# Substitutions in a minibinder against a HEPN domain-containing protein

The target is a HEPN domain-containing protein from Candidatus Nomurabacteria.

Target sequence: MSNQELIKFWFNSSKKDWEVVAVLMRSKSYMHALFFSHLSLEKYLKGMIVSNGGESPISHDLLLLAKRAKINLTDEHAKLLYEVNAFNIKARYDDYKNSFYKKATSEFTKKYISKINKFIIWLKKQ

Starting binder sequence: MEEEFKKLSRKAKEEAKEILEEAVENEFDGVRVIVFDDDDDDDDFLSFNVDKDQLSEVLSIAERVLAAD

Predicted starting complex, target first:
Amino acid sequence: MSNQELIKFWFNSSKKDWEVVAVLMRSKSYMHALFFSHLSLEKYLKGMIVSNGGESPISHDLLLLAKRAKINLTDEHAKLLYEVNAFNIKARYDDYKNSFYKKATSEFTKKYISKINKFIIWLKKQ
Amino acid sequence: MEEEFKKLSRKAKEEAKEILEEAVENEFDGVRVIVFDDDDDDDDFLSFNVDKDQLSEVLSIAERVLAAD
């Protein structure tokens, strides 16, 4: 796969996952909307890394990815990425899934989806 | 899109316009507009993608709707 094809792959895959977020929000599947919002942001950052000539690491850690993309995060954005990292469901099903499911209310989810969308817009300016 | 945009609260309309303005000002290839009203009952959020070729037209619609408010 050429470098230009890899760049397009990451950004297109990010765009597709973001479209899934909207579908999940309409069906009130909030836990999954948050999961896909993390996945979309992860792929966007990987696209930025490859665009800078770097190699995309095998990682779901948004703070690591932002550092590798050479992004100068504000304190507010760094806090957001720390919090959004929790939406990538790698924890054991029983404890983490049950706890996260209860936290993923309509208000909680709308707040984070709005913040993530604004962060992506900010990234496009970088 | 215009009819759905008219249904939003003024606050949500202004947020959508701000996103569109930033996309036009910075010459983005496109932008996804997603804005929520205060209602937890689902039906009052707007989500749509705007390609580069449509950014100015969609912004003009948003401006016209807000001006008629």

All structures and binding outcomes here are computed predictions, not measurements.

## Design 1: F45->V + Q54->N

Note on F45->V + Q54->N: predicted binding goes down relative to the starting binder. F45, on the binder's second strand, rests against target M25 and R26, while binder Q54, in the third helix, has no stable contact. The variant cannot be placed on the target with confidence. Valine may be too short to cover the surface that phenylalanine does, although the two substitutions are not separated. The starting binder remains the current lead.

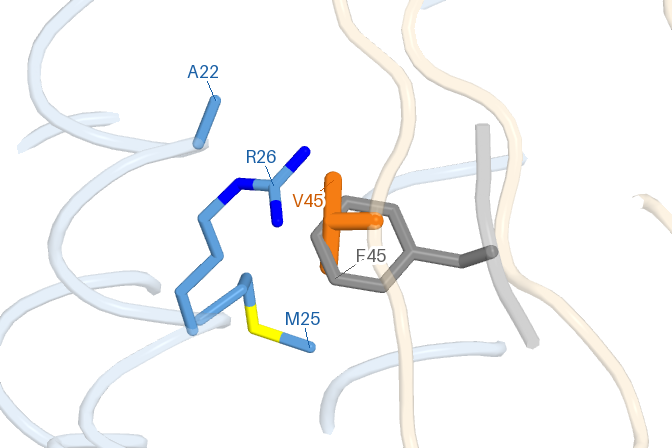
F45->V near target A22, M25 and R26, with the old side chain in gray, the new one in orange and target residues in blue. These views use one predicted model apiece and draw its polar contacts as dashes; some don't hold up in repeat predictions, and the text doesn't count them.

## Design 2: R32->Y + I34->H

Scored R32->Y + I34->H. Predicted verdict: loss. On the binder's first strand, R32 lies against target W18, forms a salt bridge with E19 and makes a backbone hydrogen bond to N117, which binder I34 also touches. No reliable complex emerges for the variant. Losing the charge pair could be responsible, as could putting a polar histidine in place of isoleucine.

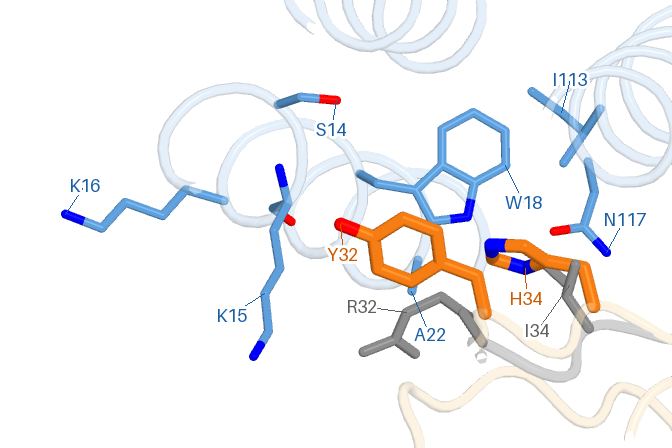
R32->Y + I34->H, with target residues including W18, A22, I113 and N117.

## Design 3: D40->Y + N49->D

For the binder in complex with the target, D40->Y + N49->D is predicted to reduce affinity. In the current lead, loop residue D40 only grazes target S106 and K110, and strand residue N49 only grazes target K15. The variant's placement is uncertain, and such marginal contacts do not explain the loss.

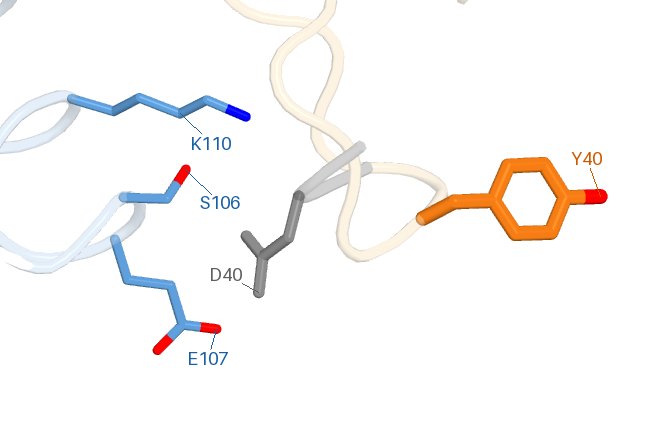
D40->Y overlaid on the current lead's pose, beside target S106, E107 and K110.

## Design 4: F36->L + D42->M

Note on F36->L + D42->M: modelled binding goes down. Binder F36 sits among target M25, K110, I113 and S114, and binder D42 forms a salt bridge with target K28. The variant has no dependable binding geometry. Leucine offers less surface than the ring and methionine cannot pair with a charge, so either may contribute.

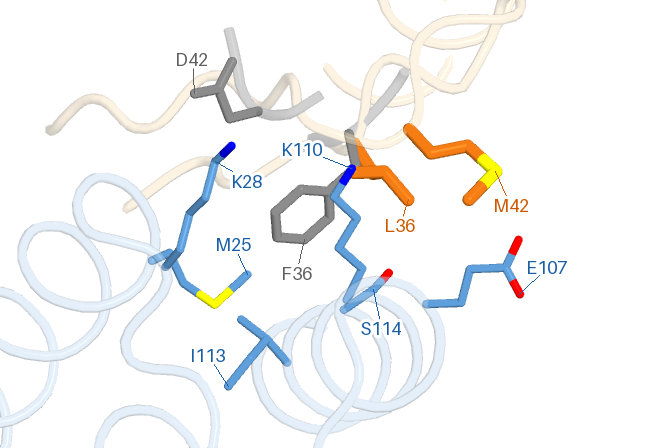
F36->L + D42->M overlaid on the current lead's pose, near target M25, K28, K110 and I113.

## Design 5: F28->S + F45->E

Scored F28->S + F45->E. Computed verdict: loss. Binder F28 reaches from a loop to target I121, K124 and K125, while binder F45 covers target M25 and R26. With both rings gone, no convincing complex is found. Lysine and arginine have long nonpolar stems beneath their charged tips, and serine and glutamate probably cover these poorly.

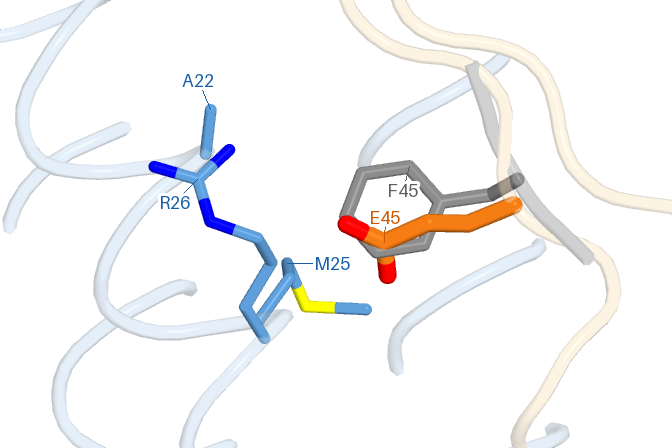
F45->E beside target A22, M25 and R26.

## Design 6: V31->D + F36->V

In the modelled complex, V31->D + F36->V is an affinity-reducing change. Binder V31 touches target I121, and binder F36 lies between target M25 and I113. The variant's contacts cannot be read reliably. A carboxylate beside isoleucine would be costly to shield from water, and valine may leave the ring's space partly empty.

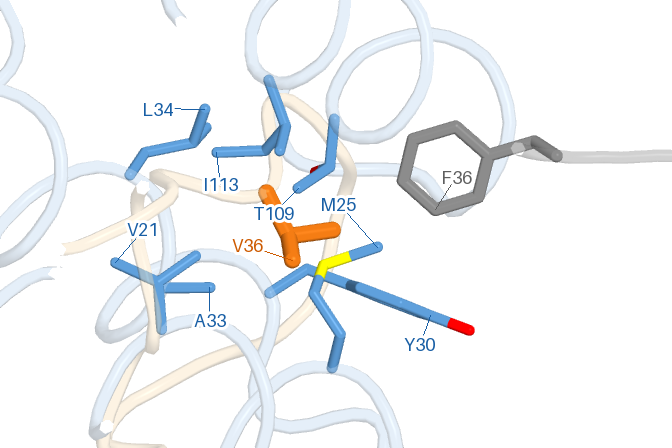
F36->V superimposed on the current lead's pose, with target residues including V21, M25, Y30 and I113.

## Design 7: F36->T + F45->W

Note on F36->T + F45->W: binding is predicted to fall. Both binder phenylalanines touch target M25 in the current lead, whereas the variant finds no well-defined position. Threonine is smaller and more polar, and tryptophan is bulkier. Underfilling one site and crowding the other are both plausible, and this pair cannot tell them apart.

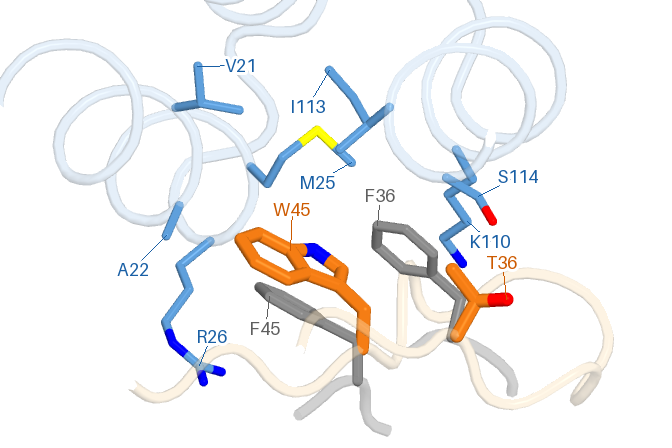
F36->T + F45->W superimposed on the current lead's pose, near target A22, M25, R26 and I113.

## Design 8: F28->L + F36->Y

Scored F28->L + F36->Y. Predicted verdict: loss. Leucine trims the side chain facing target I121, K124 and K125, and tyrosine adds a hydroxyl to the ring beside target M25 and I113. Both changes are conservative, yet the variant cannot be positioned reliably. The hydroxyl may fit poorly in those nonpolar surroundings, but its effect is not isolated.

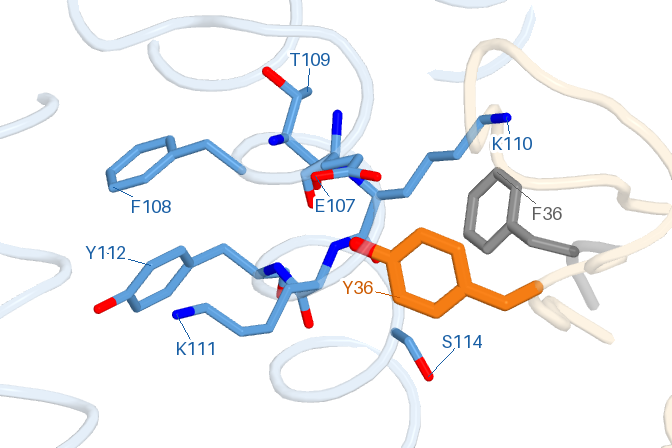
F36->Y overlaid on the current lead's pose, with target residues including E107, K110 and S114.

## Design 9: R32->W + D40->P

For the binder in complex with the target, R32->W + D40->P is predicted to enhance affinity. Binder R32 had a salt bridge to target E19 and a backbone hydrogen bond to N117. W32 gives these up, keeps target W18 and adds K15 and Y44, suggesting that this patch suits a broad aromatic ring. Binder P40 has no lasting contact, though it may stiffen its loop.

Nearby, binder I34 gains target A22 and trades its packing against N117 for a backbone hydrogen bond. Binder D43 gains a salt bridge with target K28, and binder F28 loses target I121. Both substitutions carry forward into the current lead.

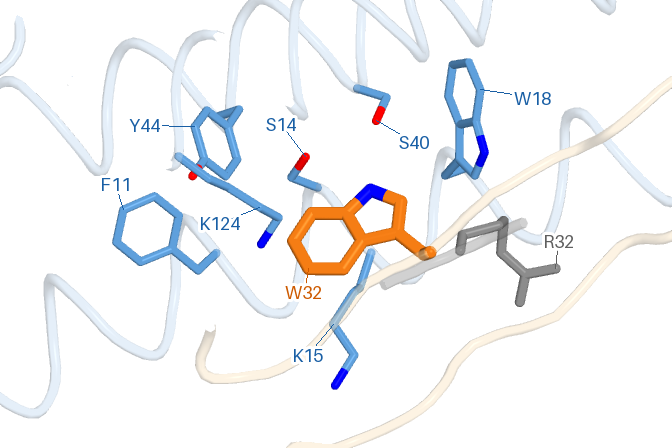
R32->W among target residues including K15, W18, Y44 and K124.

## Design 10: W32->L + I34->W

Note on W32->L + I34->W: predicted binding goes down sharply. In the current lead, W32 meets target K15, W18 and Y44, while binder I34 nestles among target W18, V21, A22 and I113. Shifting the tryptophan along the strand leaves no trustworthy complex. Leucine may be too small for the first site, and tryptophan too large for the second.

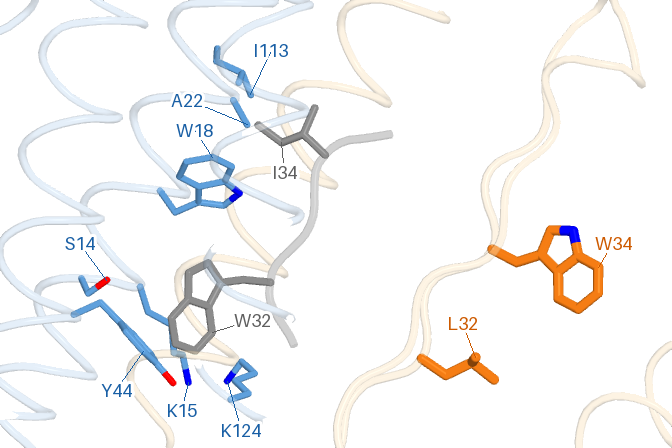
W32->L + I34->W overlaid on the current lead's pose, near target K15, W18, A22, Y44 and I113.

## Design 11: I19->Q + I34->M

Scored I19->Q + I34->M. Computed verdict: a large gain. In the binder's second helix, Q19 keeps isoleucine's contact with target I121 while adding a polar tip. Binder M34 retains target W18, A22 and I113, without the V21 contact or the backbone hydrogen bond to N117. Binder E22 and F28 both gain target I121, while binder F45 loses target A22 and binder N49 loses a hydrogen bond to target E19.

Flexible, unbranched methionine may let the binder settle closer around target I121, but these exchanges do not clearly explain so large a gain. Both substitutions join the current lead.

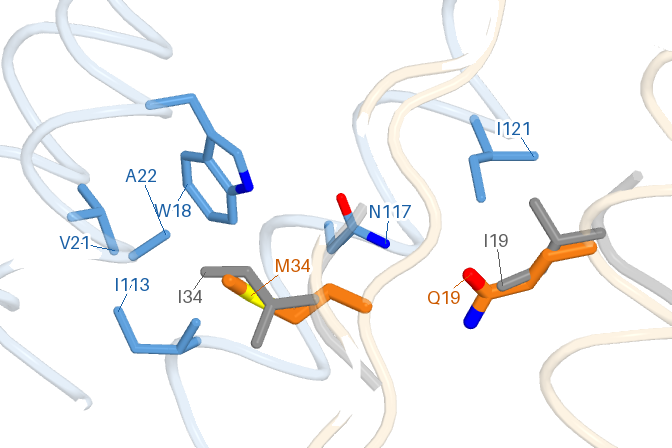
I19->Q + I34->M with target W18, V21, A22, I113, N117 and I121.

## Design 12: E15->A + F45->K

In the modelled complex, E15->A + F45->K is a strongly affinity-reducing change. Binder E15 forms a salt bridge with target K118, which alanine cannot make. Lysine at binder position 45 replaces the ring against target M25 and R26 with a positive charge that the arginine may repel. The variant has no reliable placement, and either change could account for that.

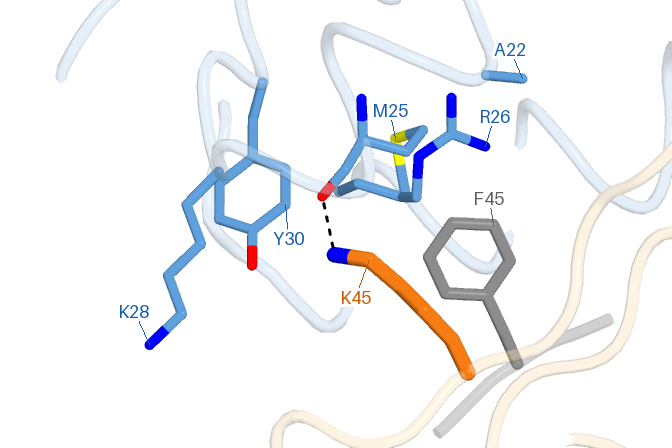
F45->K near target A22, M25, R26, K28 and Y30.

## Design 13: F28->L + D37->N

Note on F28->L + D37->N: predicted binding goes up. Binder L28 keeps target K124 and K125 but no longer reaches I121, and binder G30 loses its backbone hydrogen bond to target K124. Binder position 37 makes no consistent contact before or after, so the contacts do not explain the gain.

Leucine's presence in an improved design hints that F36->Y was the problem in design 8, although the background differs. Both substitutions are kept, and this is now the current lead.

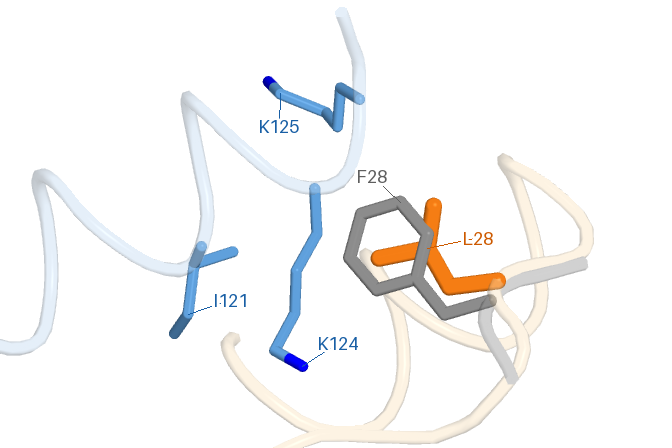
F28->L beside target I121, K124 and K125.

## Design 14: K13->R + D51->P

Scored K13->R + D51->P. Predicted verdict: neutral. Neither lysine nor arginine at binder position 13 engages the target steadily. Proline removes the salt bridge between binder D51 and target K15 at no apparent cost, perhaps because water competes well for that charge pair. Design 13 remains the current lead.

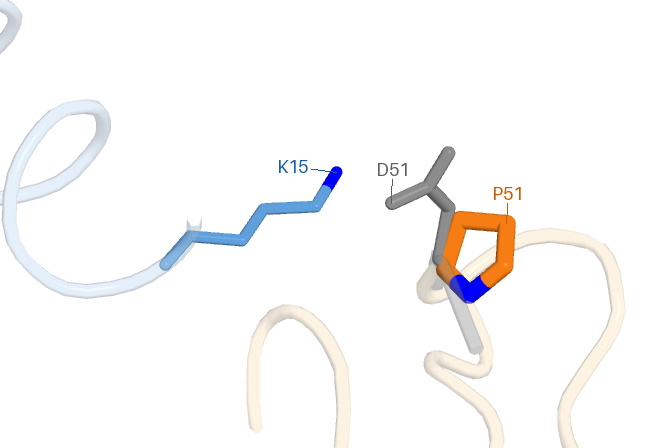
D51->P beside target K15.

## Design 15: L28->M + F45->I

For the binder in complex with the target, L28->M + F45->I is predicted to reduce affinity greatly. Binder M28 holds target K124 and K125 and adds I121. Binder I45 keeps target A22 and R26 but loses M25, which F45 also covers in the current lead. Elsewhere, binder F36 loses target S114, and binder D43 loses its salt bridge with target K28.

The shorter, branched isoleucine is the likelier cause, echoing valine in design 1, though methionine cannot be cleared.

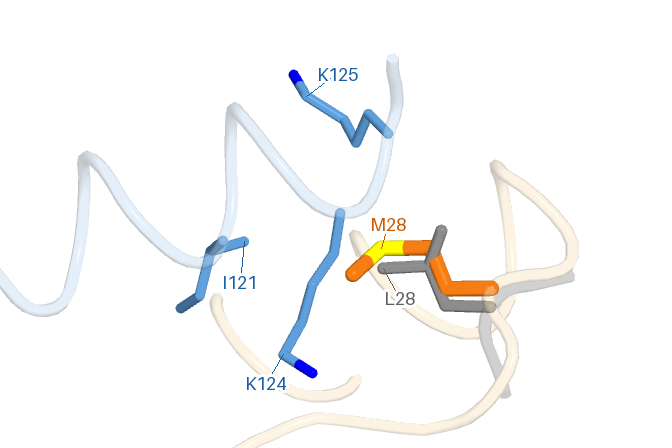
L28->M beside target I121, K124 and K125.

## Design 16: Q19->R + N26->T

Note on Q19->R + N26->T: computed binding drops steeply. In the current lead, Q19 touches target I121 and also hydrogen bonds to N117. Arginine keeps the packing, loses that bond and brings a positive charge close to target K118. Binder T26 only brushes target K125, where N26 rested against it. Binder E22 loses target I121, while binder M34 gains a backbone hydrogen bond to target N117. Charge repulsion and looser packing along the helix probably outweigh that addition.

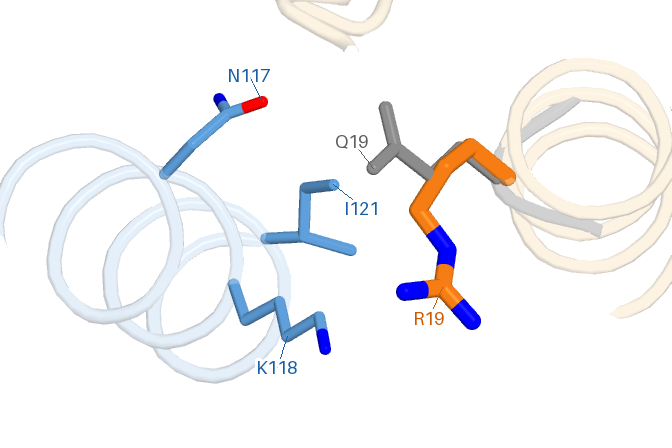
Q19->R near target N117, K118 and I121.

## Design 17: S9->D + F45->M

Scored S9->D + F45->M. Modelled verdict: neutral. Binder loop position 9 has no persistent contact in either form. Binder M45 reaches target A22, M25 and R26 just as phenylalanine does, although binder F36 loses target S114. This suggests that position 45 needs nonpolar reach more than an aromatic ring. Neither substitution is carried forward.

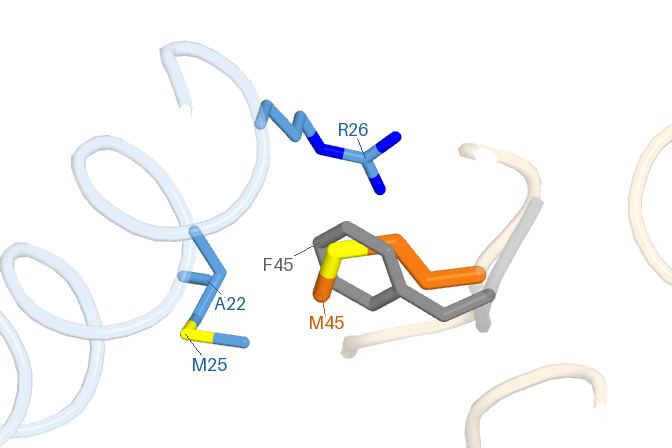
F45->M beside target A22, M25 and R26.

## Design 18: Q19->L + F36->D

In the modelled complex, Q19->L + F36->D reduces affinity by a wide margin. Leucine cannot reproduce the side-chain hydrogen bonding of binder Q19, whose partner is target N117. Aspartate puts a short, charged group where binder F36 covered target M25, K110, I113 and S114. No credible arrangement is found, so any attraction to target K110 seems insufficient to offset what is removed.

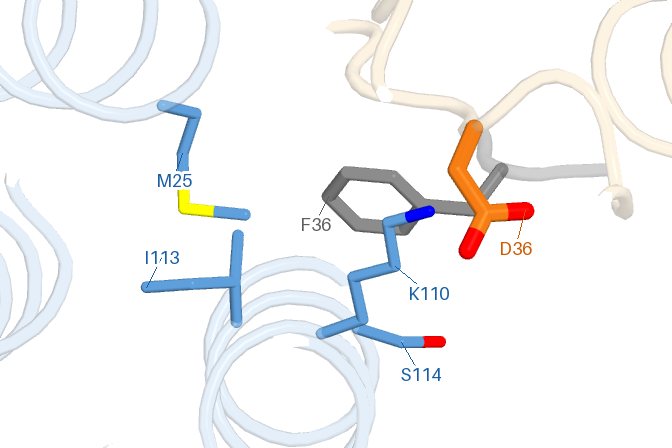
F36->D among target M25, K110, I113 and S114.

## Design 19: E15->Q + L28->E

Note on E15->Q + L28->E: predicted binding goes far down. Glutamine removes the charge that binder E15 pairs with target K118, and glutamate replaces the leucine lying against target K124 and K125. The variant's position is unresolved. The missing salt bridge may matter, as in design 12, or those lysines may favor nonpolar cover for their stems from this position.

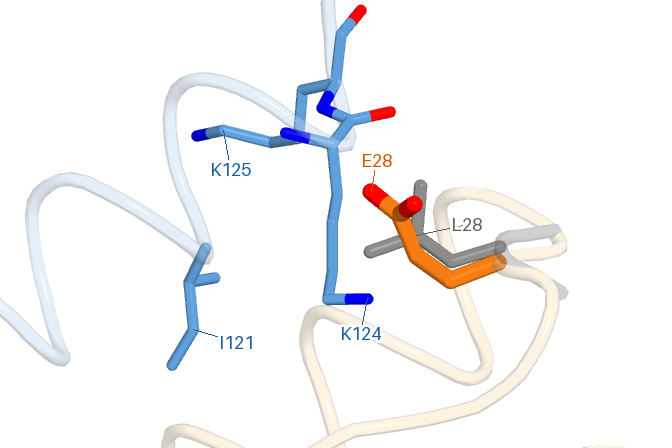
L28->E superimposed on the current lead's pose, beside target I121, K124 and K125.

## The final design

The best design overall is design 13, predicted to bind far better than the starting binder and with a confidently modelled interface. It carries I19->Q + F28->L + R32->W + I34->M + D37->N + D40->P.

Final binder sequence: MEEEFKKLSRKAKEEAKEQLEEAVENELDGVWVMVFNDDPDDDDFLSFNVDKDQLSEVLSIAERVLAAD

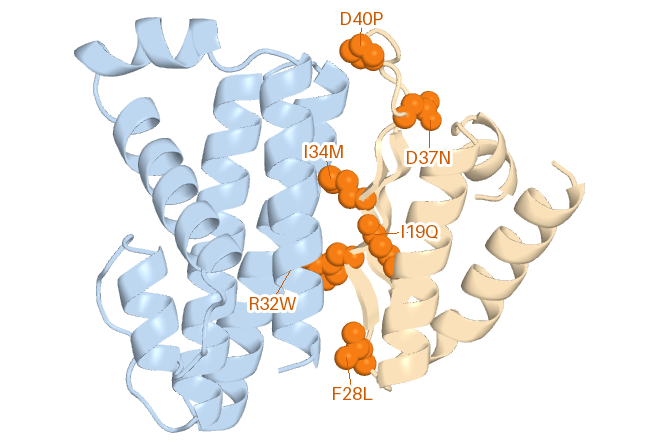
The whole final complex, with the target in pale blue, the binder in pale orange and side chains that differ from the start as orange spheres.

## What this target wants from a binder

The predictions favor a row of large nonpolar side chains on the binder's first strand. In the final complex, W32 lies against target S14, K15, W18, I120 and K124, with a backbone hydrogen bond to N117. Binder M34 meets target W18, A22, I113 and N117, and binder F36 covers target M25, K110, I113 and S114. On the second strand, position 45 favors phenylalanine or methionine, both of which reach target M25.

Around target I121, K124 and K125, the favored binder mixes nonpolar V31 and L28 with polar Q19 and N26, with Q19 also hydrogen bonding to target N117. Acidic residues meet the surrounding lysines: binder E15 pairs with target K118, binder E22 with target K125, and binder D43 with target K28 and K110. The bridge from binder D51 to target K15 appears dispensable.

Substitutions were made in pairs, so each single-position preference is an inference. With that limit, the predictions favor keeping binder F36 and the charge on E15, and avoiding short branched or charged residues at 45, arginine or leucine at 19, serine or glutamate at 28, aspartate at 31, and ring-bearing side chains at 34.